Target sequence: MSSIHKVTVLGTGVLGSQIAFQTAFSGFDVVAYDIRDEILEKAKSLFSSLAETYKQDGVAGAAEGKAEKALENLTYSSDLADAVKDADLVIEAIPEVLKLK

Starting binder sequence: SPADRLVVVPIFVGGPPDPEFEARLEPLYASYPERREIDIPLPPRVPLSRVREIVDRALEEAQQ

The two are predicted to dock like this:
């Protein structure tokens, strides 16, 4: 009996997208949150790439549909209050500020 | 009681956090004063296998 079914991941950078995808791959309903819709559109490409990487790496179940199911378990929101209102768990993966020098 | 309305697992790697992102979160966290926070320290570069462990640990600790 699990009390956690819905997980919200705050941040869709490289680490945040990996966390959100793995959580969805494990069978949870996941909301991927970021501050702007354009960031979330880029995150969709990151998630598609992760699904392929899981299959290429031989992650158990990935080649048998589990990677695609993970993509189905993901939803997106740039409205923070809405993103967390039904969450059982919030994972904060705040993006780093990287300066090019 | 471990029955919190919001469980937060801060996961931070590398340089300073994005201040716009943090400012967005501050009012939300103020509305959940009873939240649990579970710290999982990370090195700057995290291989995919460690991400799986991090997620499993966060889920396990959140259920305690």
């Amino acid at each position: 009996m699990s009390s956690i079914h819905k997980v919200t991941v705050l941040g869709t950078g490289v680490l945040g997208s990996q966390i959100a995808f793995q959580t969805a791959f494990s069978g949870f309903d996941v909301v991927a949150y970021d501050i702007r819709d354009e960031i979330l559109e880029k995150a969709k490409s990151l998630f598609s790439s992760l699904a392929e990487t899981y299959k290429q790496d031989g992650v158990a179940g990935a080649a048998e549909g589990k990677a695609e199911k993970a993509l189905e378990n993901l939803t997106y929101s740039s409205d923070l209050a809405d993103a967390v209102k039904d969450a059982d768990l919030v994972i904060e993966a705040i993006p780093e500020v990287l300066k090019l020098k | 009681s471990p029955a919190d309305r919001l469980v937060v697992v801060p996961i931070f790697v590398g340089g300073p956090p994005d201040p716009e992102f943090e400012a967005r979160l501050e009012p939300l966290y103020a509305s959940y004063p009873e939240r649990r926070e579970i710290d999982i320290p990370l090195p700057p570069r995290v291989p995919l296998s460690r991400v799986r462990e991090i997620v499993d640990r966060a889920l396990e600790e959140a259920q305690q």

The target was the NAD-binding domain of a bacterial 3-hydroxyacyl-CoA dehydrogenase family protein, and the binder was a 64-residue minibinder. Its first strand paired with the target strand around V90 and E92. Its first helix lay against target L10, I35 and L80, and its second against target Q18, I19, Q22 and Y54. Every structure and outcome here was computed, and none rests on a binding measurement.

Each step applied one or more swaps to the template, the best design up to that point. Residues belong to the binder unless labelled as the target's.

## Step 1: G15E

G15E scored below the template. G15, in the loop after the first strand, had only grazed target E96, and the variant could not be placed reliably. The loop may have needed glycine's flexibility, or the new carboxylate may have been repelled by target E96.

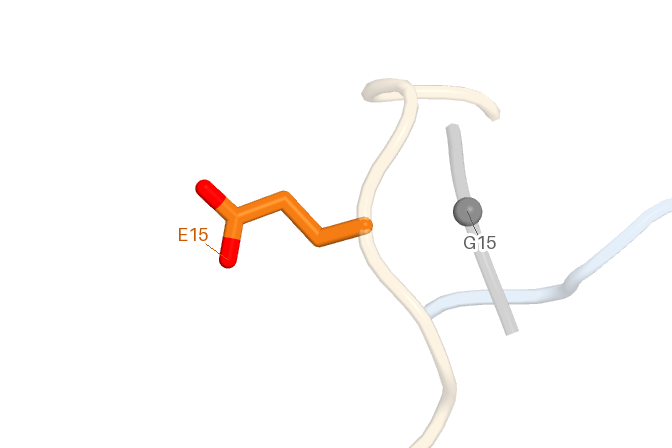
G15E, with no target residue near enough to draw; close-ups show old side chains in gray, new ones in orange and target residues in blue. These views use one predicted model apiece and draw its polar contacts as dashes; a bond that most other predictions lack is treated as absent in the text.

## Step 2: L6I

L6I left the predicted affinity about unchanged, and the template stayed. Both isomers rested on target V90, suggesting that this early strand position was indifferent to where the side chain branched.

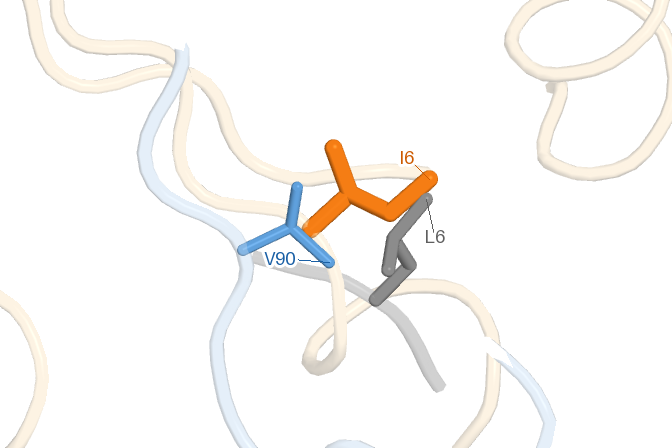
L6I beside target V90.

## Step 3: L48Q

L48Q scored level with the template and was set aside. On the second helix, leucine had touched target Q18 and Y54. Glutamine kept the latter contact and hydrogen-bonded to target Q22, while the loop at P16 to D18 lost its hold on the target. Gains and losses may have cancelled.

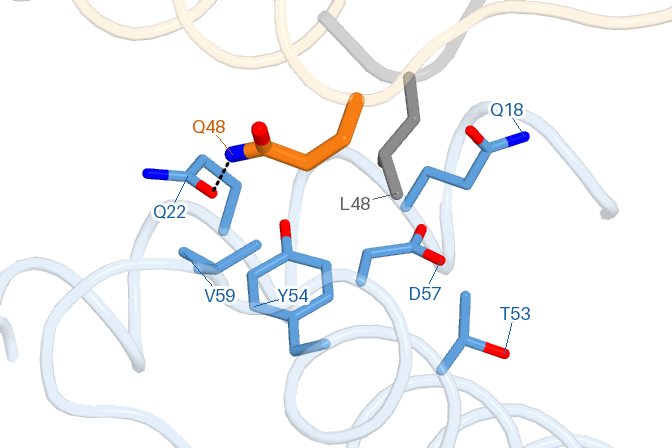
L48Q with target Q18, Q22 and Y54.

## Step 4: V8M

With V8M, the modelled interface neither improved nor deteriorated, so valine remained. The longer methionine reached from the strand onto target V90 and E92, which valine had only brushed. However, P16 and D18 again lost their backbone hydrogen bonds to target V97 and P95.

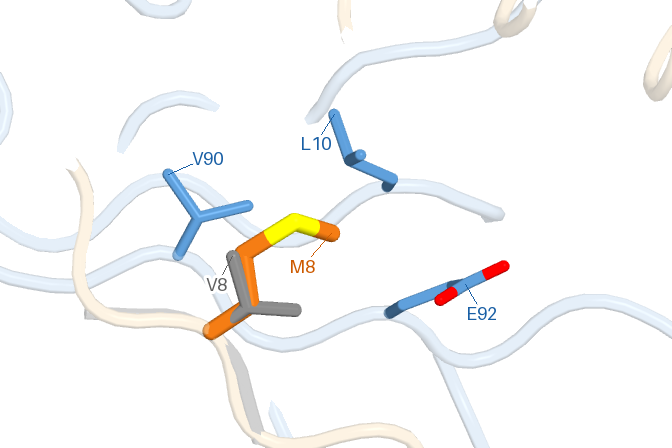
V8M with target L10, V90 and E92.

## Step 5: E20Q

E20Q was expected to bind about as well as the template, which was retained. On the first helix, E20 had leaned on target I35 and formed a salt bridge with target R36. Neutral glutamine made no lasting contact, implying that this ion pair contributed little overall.

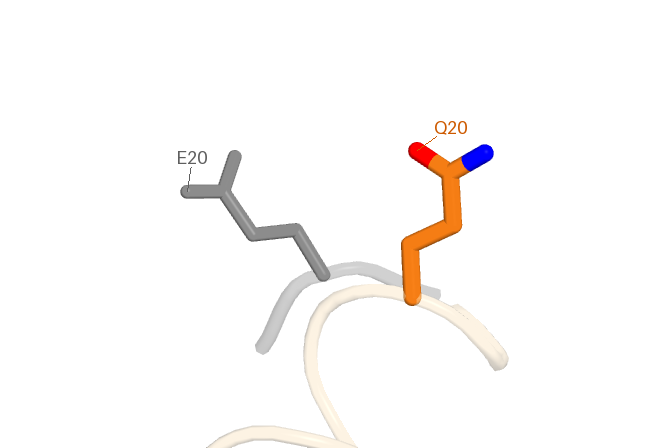
E20Q, with the old binder overlaid on the new pose and no target residue within drawing range.

## Step 6: E20F

E20F scored on a par with the template and was not kept. Phenylalanine gave up the same salt bridge and merely skimmed target K101. As with glutamine, position 20 appeared to be a forgiving site at the rim.

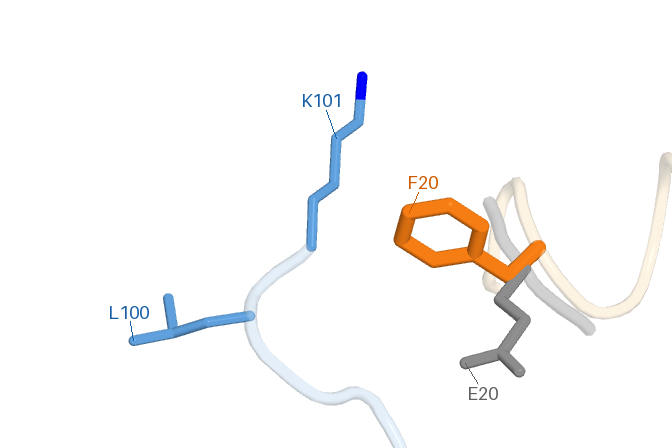
E20F near target L100 and K101, with the old binder overlaid on the new pose.

## Step 7: V9I/F21Y

V9I/F21Y made no appreciable difference to the predicted affinity, and neither swap was adopted. In the strand, I9 reached target I91 but lost the backbone bond to target V90. In the first helix, Y21 hydrogen-bonded to target D34 while giving up phenylalanine's contacts with target L10, G11, Y33 and P95. The separate effects could not be resolved.

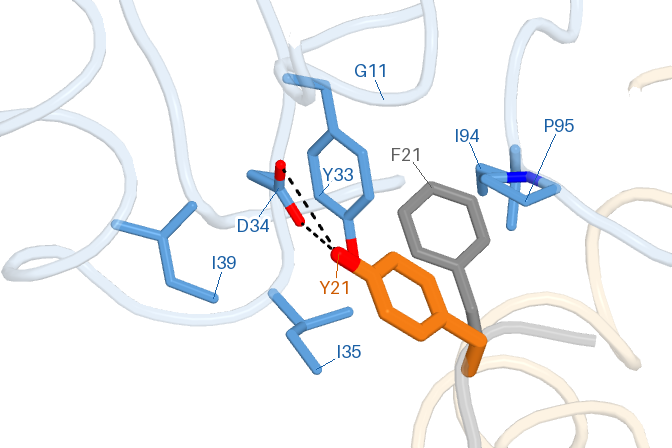
F21Y among target Y33, D34, I35 and I94.

## Step 8: V9I/F12Y

V9I/F12Y was expected to enhance affinity and became the template. This time I9 pressed against target I91 while preserving the backbone bonds to target V90 and E92. Further along the strand, F12 had lacked a stable partner, whereas the hydroxyl-bearing Y12 hydrogen-bonded to target E92. Added nonpolar packing and a donor for the carboxylate were both plausible contributors, but neither swap was tested alone.

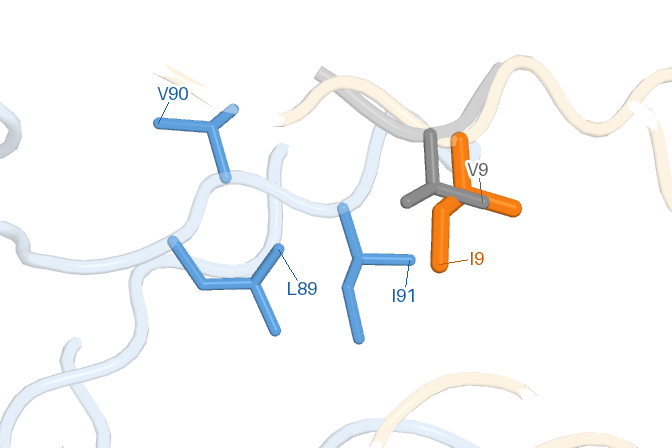
V9I with target L89, V90 and I91.

## Step 9: V13I

The modelled interface improved with V13I, which was carried forward. At the end of the strand, valine had touched target L15. Isoleucine kept that contact, reached target A93 and formed a backbone hydrogen bond with target E96. Its extra carbon probably filled the nonpolar space better while retaining the β-branching that suits a strand.

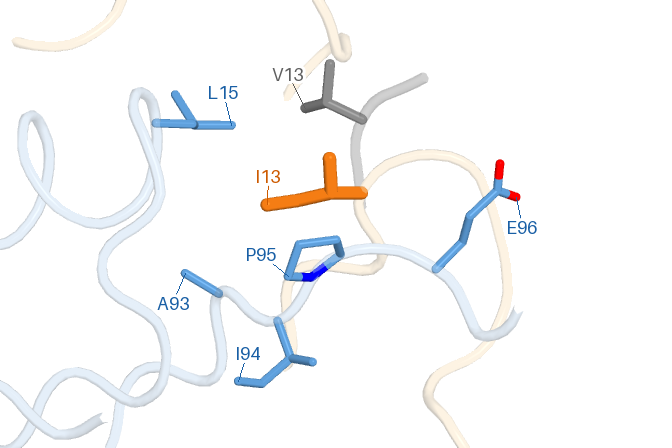
V13I with target L15, A93 and E96.

## Step 10: R5H/Q63E

R5H/Q63E scored far below the template. Both arginine and histidine were marginal contacts at the start of the strand. At the end of the second helix, E63 exchanged glutamine's packing against target I4 and F28 for a hydrogen bond to target S2. The binder shifted, and V7 bonded to target E92 instead of target D88, suggesting that the strand had slipped out of register. Which swap caused this was unclear.

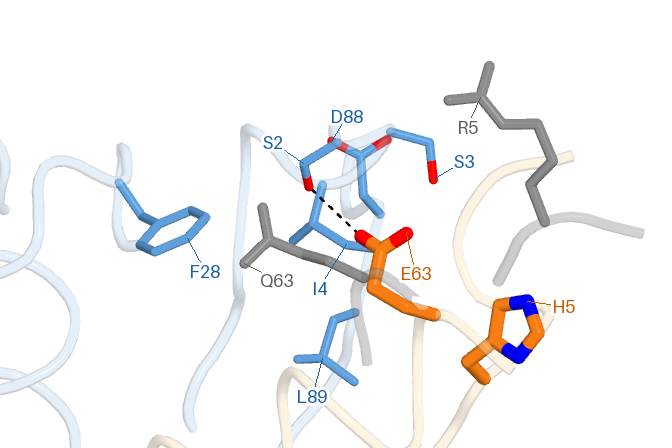
R5H/Q63E with target S2, I4, F28 and D88.

## Step 11: V8I

V8I was expected to be a much weaker binder than the template. Valine by now lay against target E92, whereas isoleucine only grazed target V90. The pose moved, and I9 lost target I91. Because methionine had been tolerated in an earlier template, size alone was an unlikely cause; bulk on a rigid, branched side chain may have been harder to accommodate.

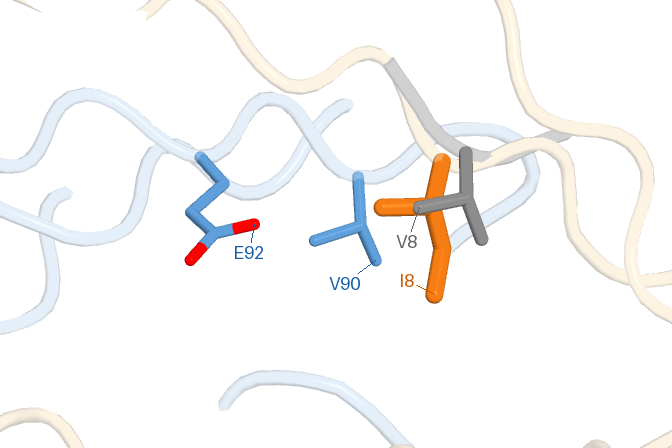
V8I beside target V90 and E92.

## Step 12: L42M/R52W

The modelled interface deteriorated sharply with L42M/R52W. Loop residue L42 had covered target L15, and R52 on the second helix had stretched across target Q22, Y54 and V59. The variant yielded no trustworthy placement, leaving no new contacts to interpret. A rigid indole might have fitted poorly where flexible arginine lay, but methionine could also have been responsible.

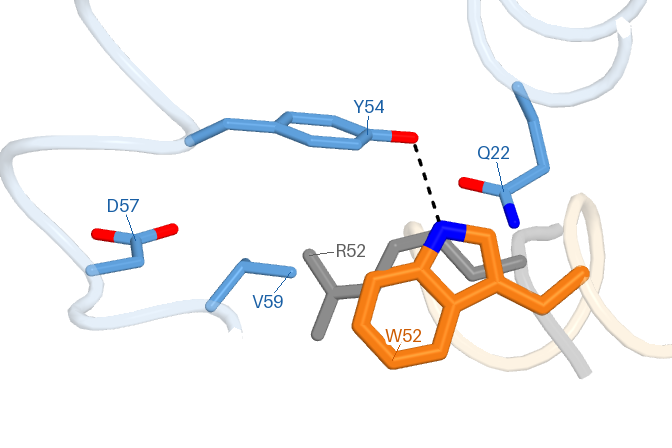
R52W with target Q22, Y54, D57 and V59.

## Step 13: V8I/Q63E

V8I/Q63E was expected to reduce affinity greatly. I8 made only glancing contact with target V90 and E92, while E63 bonded to target S2 and kept target I4 but lost target F28. The binder shifted, separating I11 from target I91. Since V8I alone had produced a large drop, the result said little about Q63E itself.

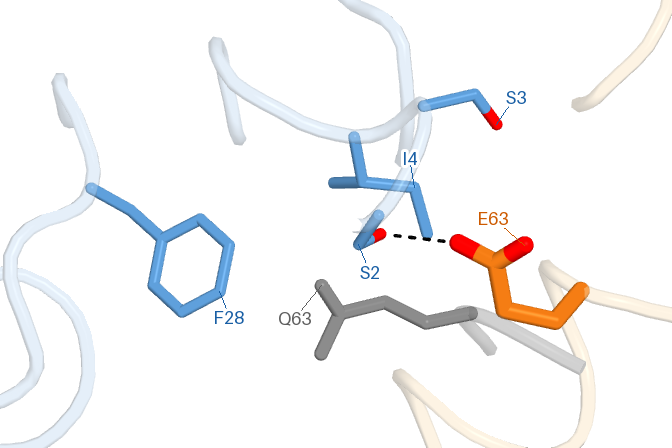
Q63E with target S2, I4 and F28.

## Step 14: V51A/D56A

V51A/D56A scored far below the template. Both swaps shortened side chains on the second helix: A51 still touched target Q18 but no longer target L15, and A56 could not replace aspartate's hydrogen bond to target Q22. L42 also lost target L15. Uncovering that leucine and removing the polar bond could each have mattered.

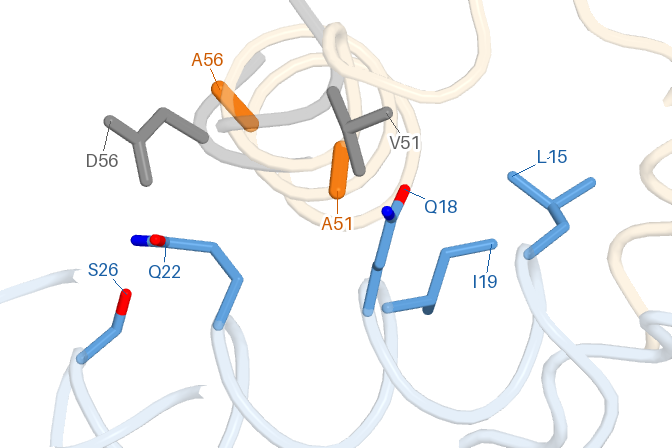
V51A/D56A with target L15, Q18 and Q22.

## Step 15: P10Y

P10Y was expected to be a much stronger binder and became the template. Proline, in the middle of the strand, had scarcely reached target E92, whereas tyrosine lay against it. Next door, I11 gained a backbone hydrogen bond with target I94 and contact with target I19, and Y12 settled onto target I94. Proline lacks an amide hydrogen and distorts β-strands, so its removal may have mattered as much as the added ring.

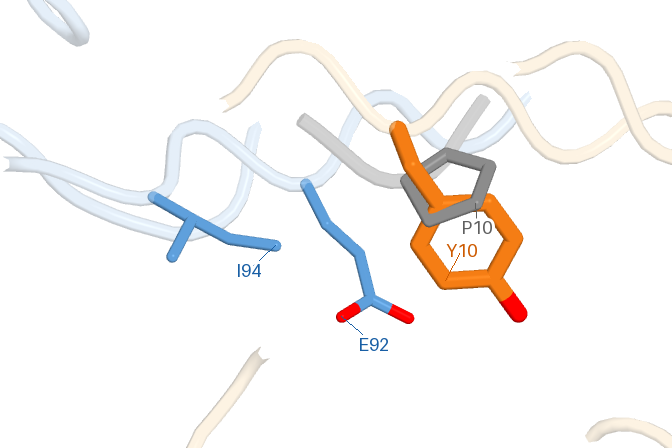
P10Y with target E92 and I94.

## Step 16: A3G

A3G scored about the same as the template and was not adopted. Neither residue made a persistent target contact from the N-terminal loop, consistent with the methyl group being dispensable.

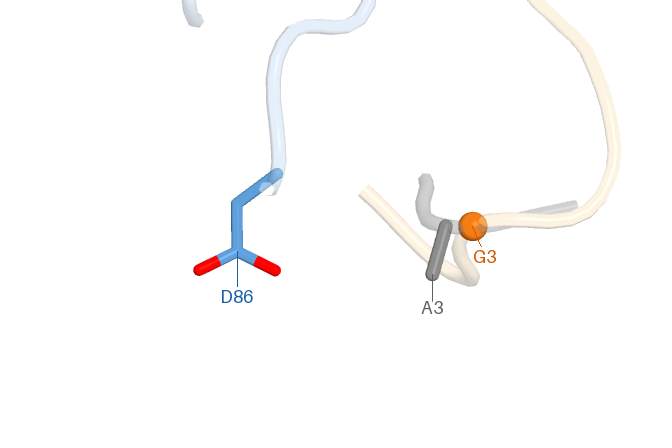
A3G near target D86.

## Step 17: L48A

The modelled interface held steady with L48A, and the template kept leucine. That side chain had touched target Q18, L50 and Y54, whereas alanine only brushed target Q18. Together with L48Q, this suggested that these contacts added little despite their hydrophobic appeal.

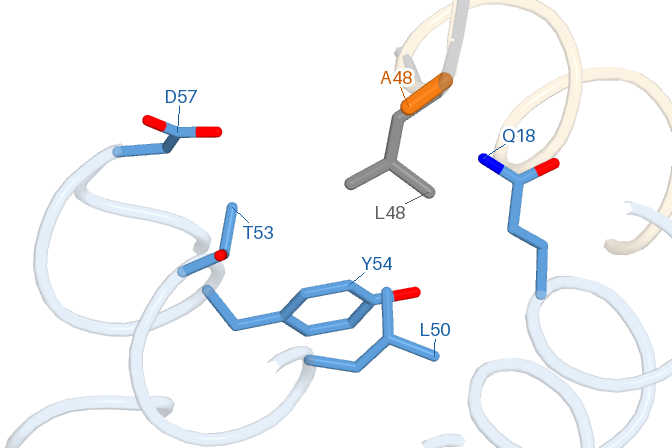
L48A with target Q18, L50 and Y54.

## The resulting design and the target's preferences

The best design carried V9I/P10Y/F12Y/V13I. It scored far above the starting binder, and its interface was predicted with confidence.

Final binder sequence: SPADRLVVIYIYIGGPPDPEFEARLEPLYASYPERREIDIPLPPRVPLSRVREIVDRALEEAQQ

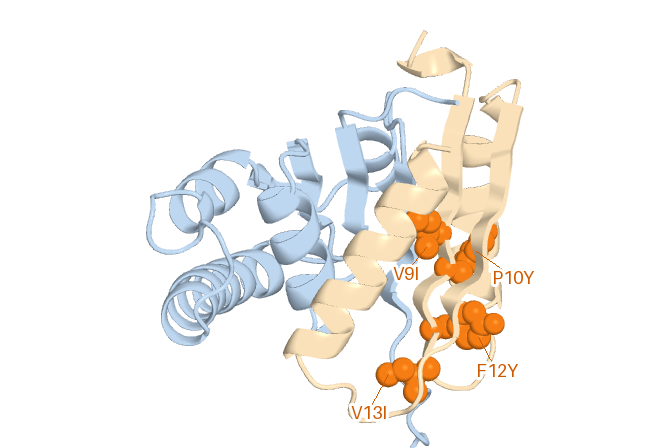
The final complex, with the target in pale blue, the binder in pale orange and the side chains changed from the start as orange spheres.

The predictions favored, above all, a well-paired first strand, where every retained swap lay. V7, I9, I11 and I13 bonded to the target backbone from D88 to I94, while their branched nonpolar side chains covered target L89, I91, I19 and L15. Isoleucine was preferred to valine at 13, and tyrosine strongly to proline at 10, beside target E92. I9 and Y12 were supported only as a pair, and in the final model Y12 lay against target I94 without its earlier hydrogen bond.

The helices flanked this strand. In the first, hydrophobic F21, L25 and L28 gathered around target L80, and Y29 donated a hydrogen bond to target E92. In the second, V51 and V55 offered compact nonpolar contacts to target Q18 and I19, while polar R52 and D56 engaged target Q22. Most of these roles were read from the model without individual tests.

The predictions disfavored isoleucine at 8 and glutamate in place of G15, as well as R5H/Q63E, L42M/R52W and V51A/D56A as pairs. Positions 3, 6, 20 and 48 accepted the swaps tried without benefit. Overall, the models favored side chains that extended strand pairing and nonpolar packing while leaving the binder's position on the target undisturbed.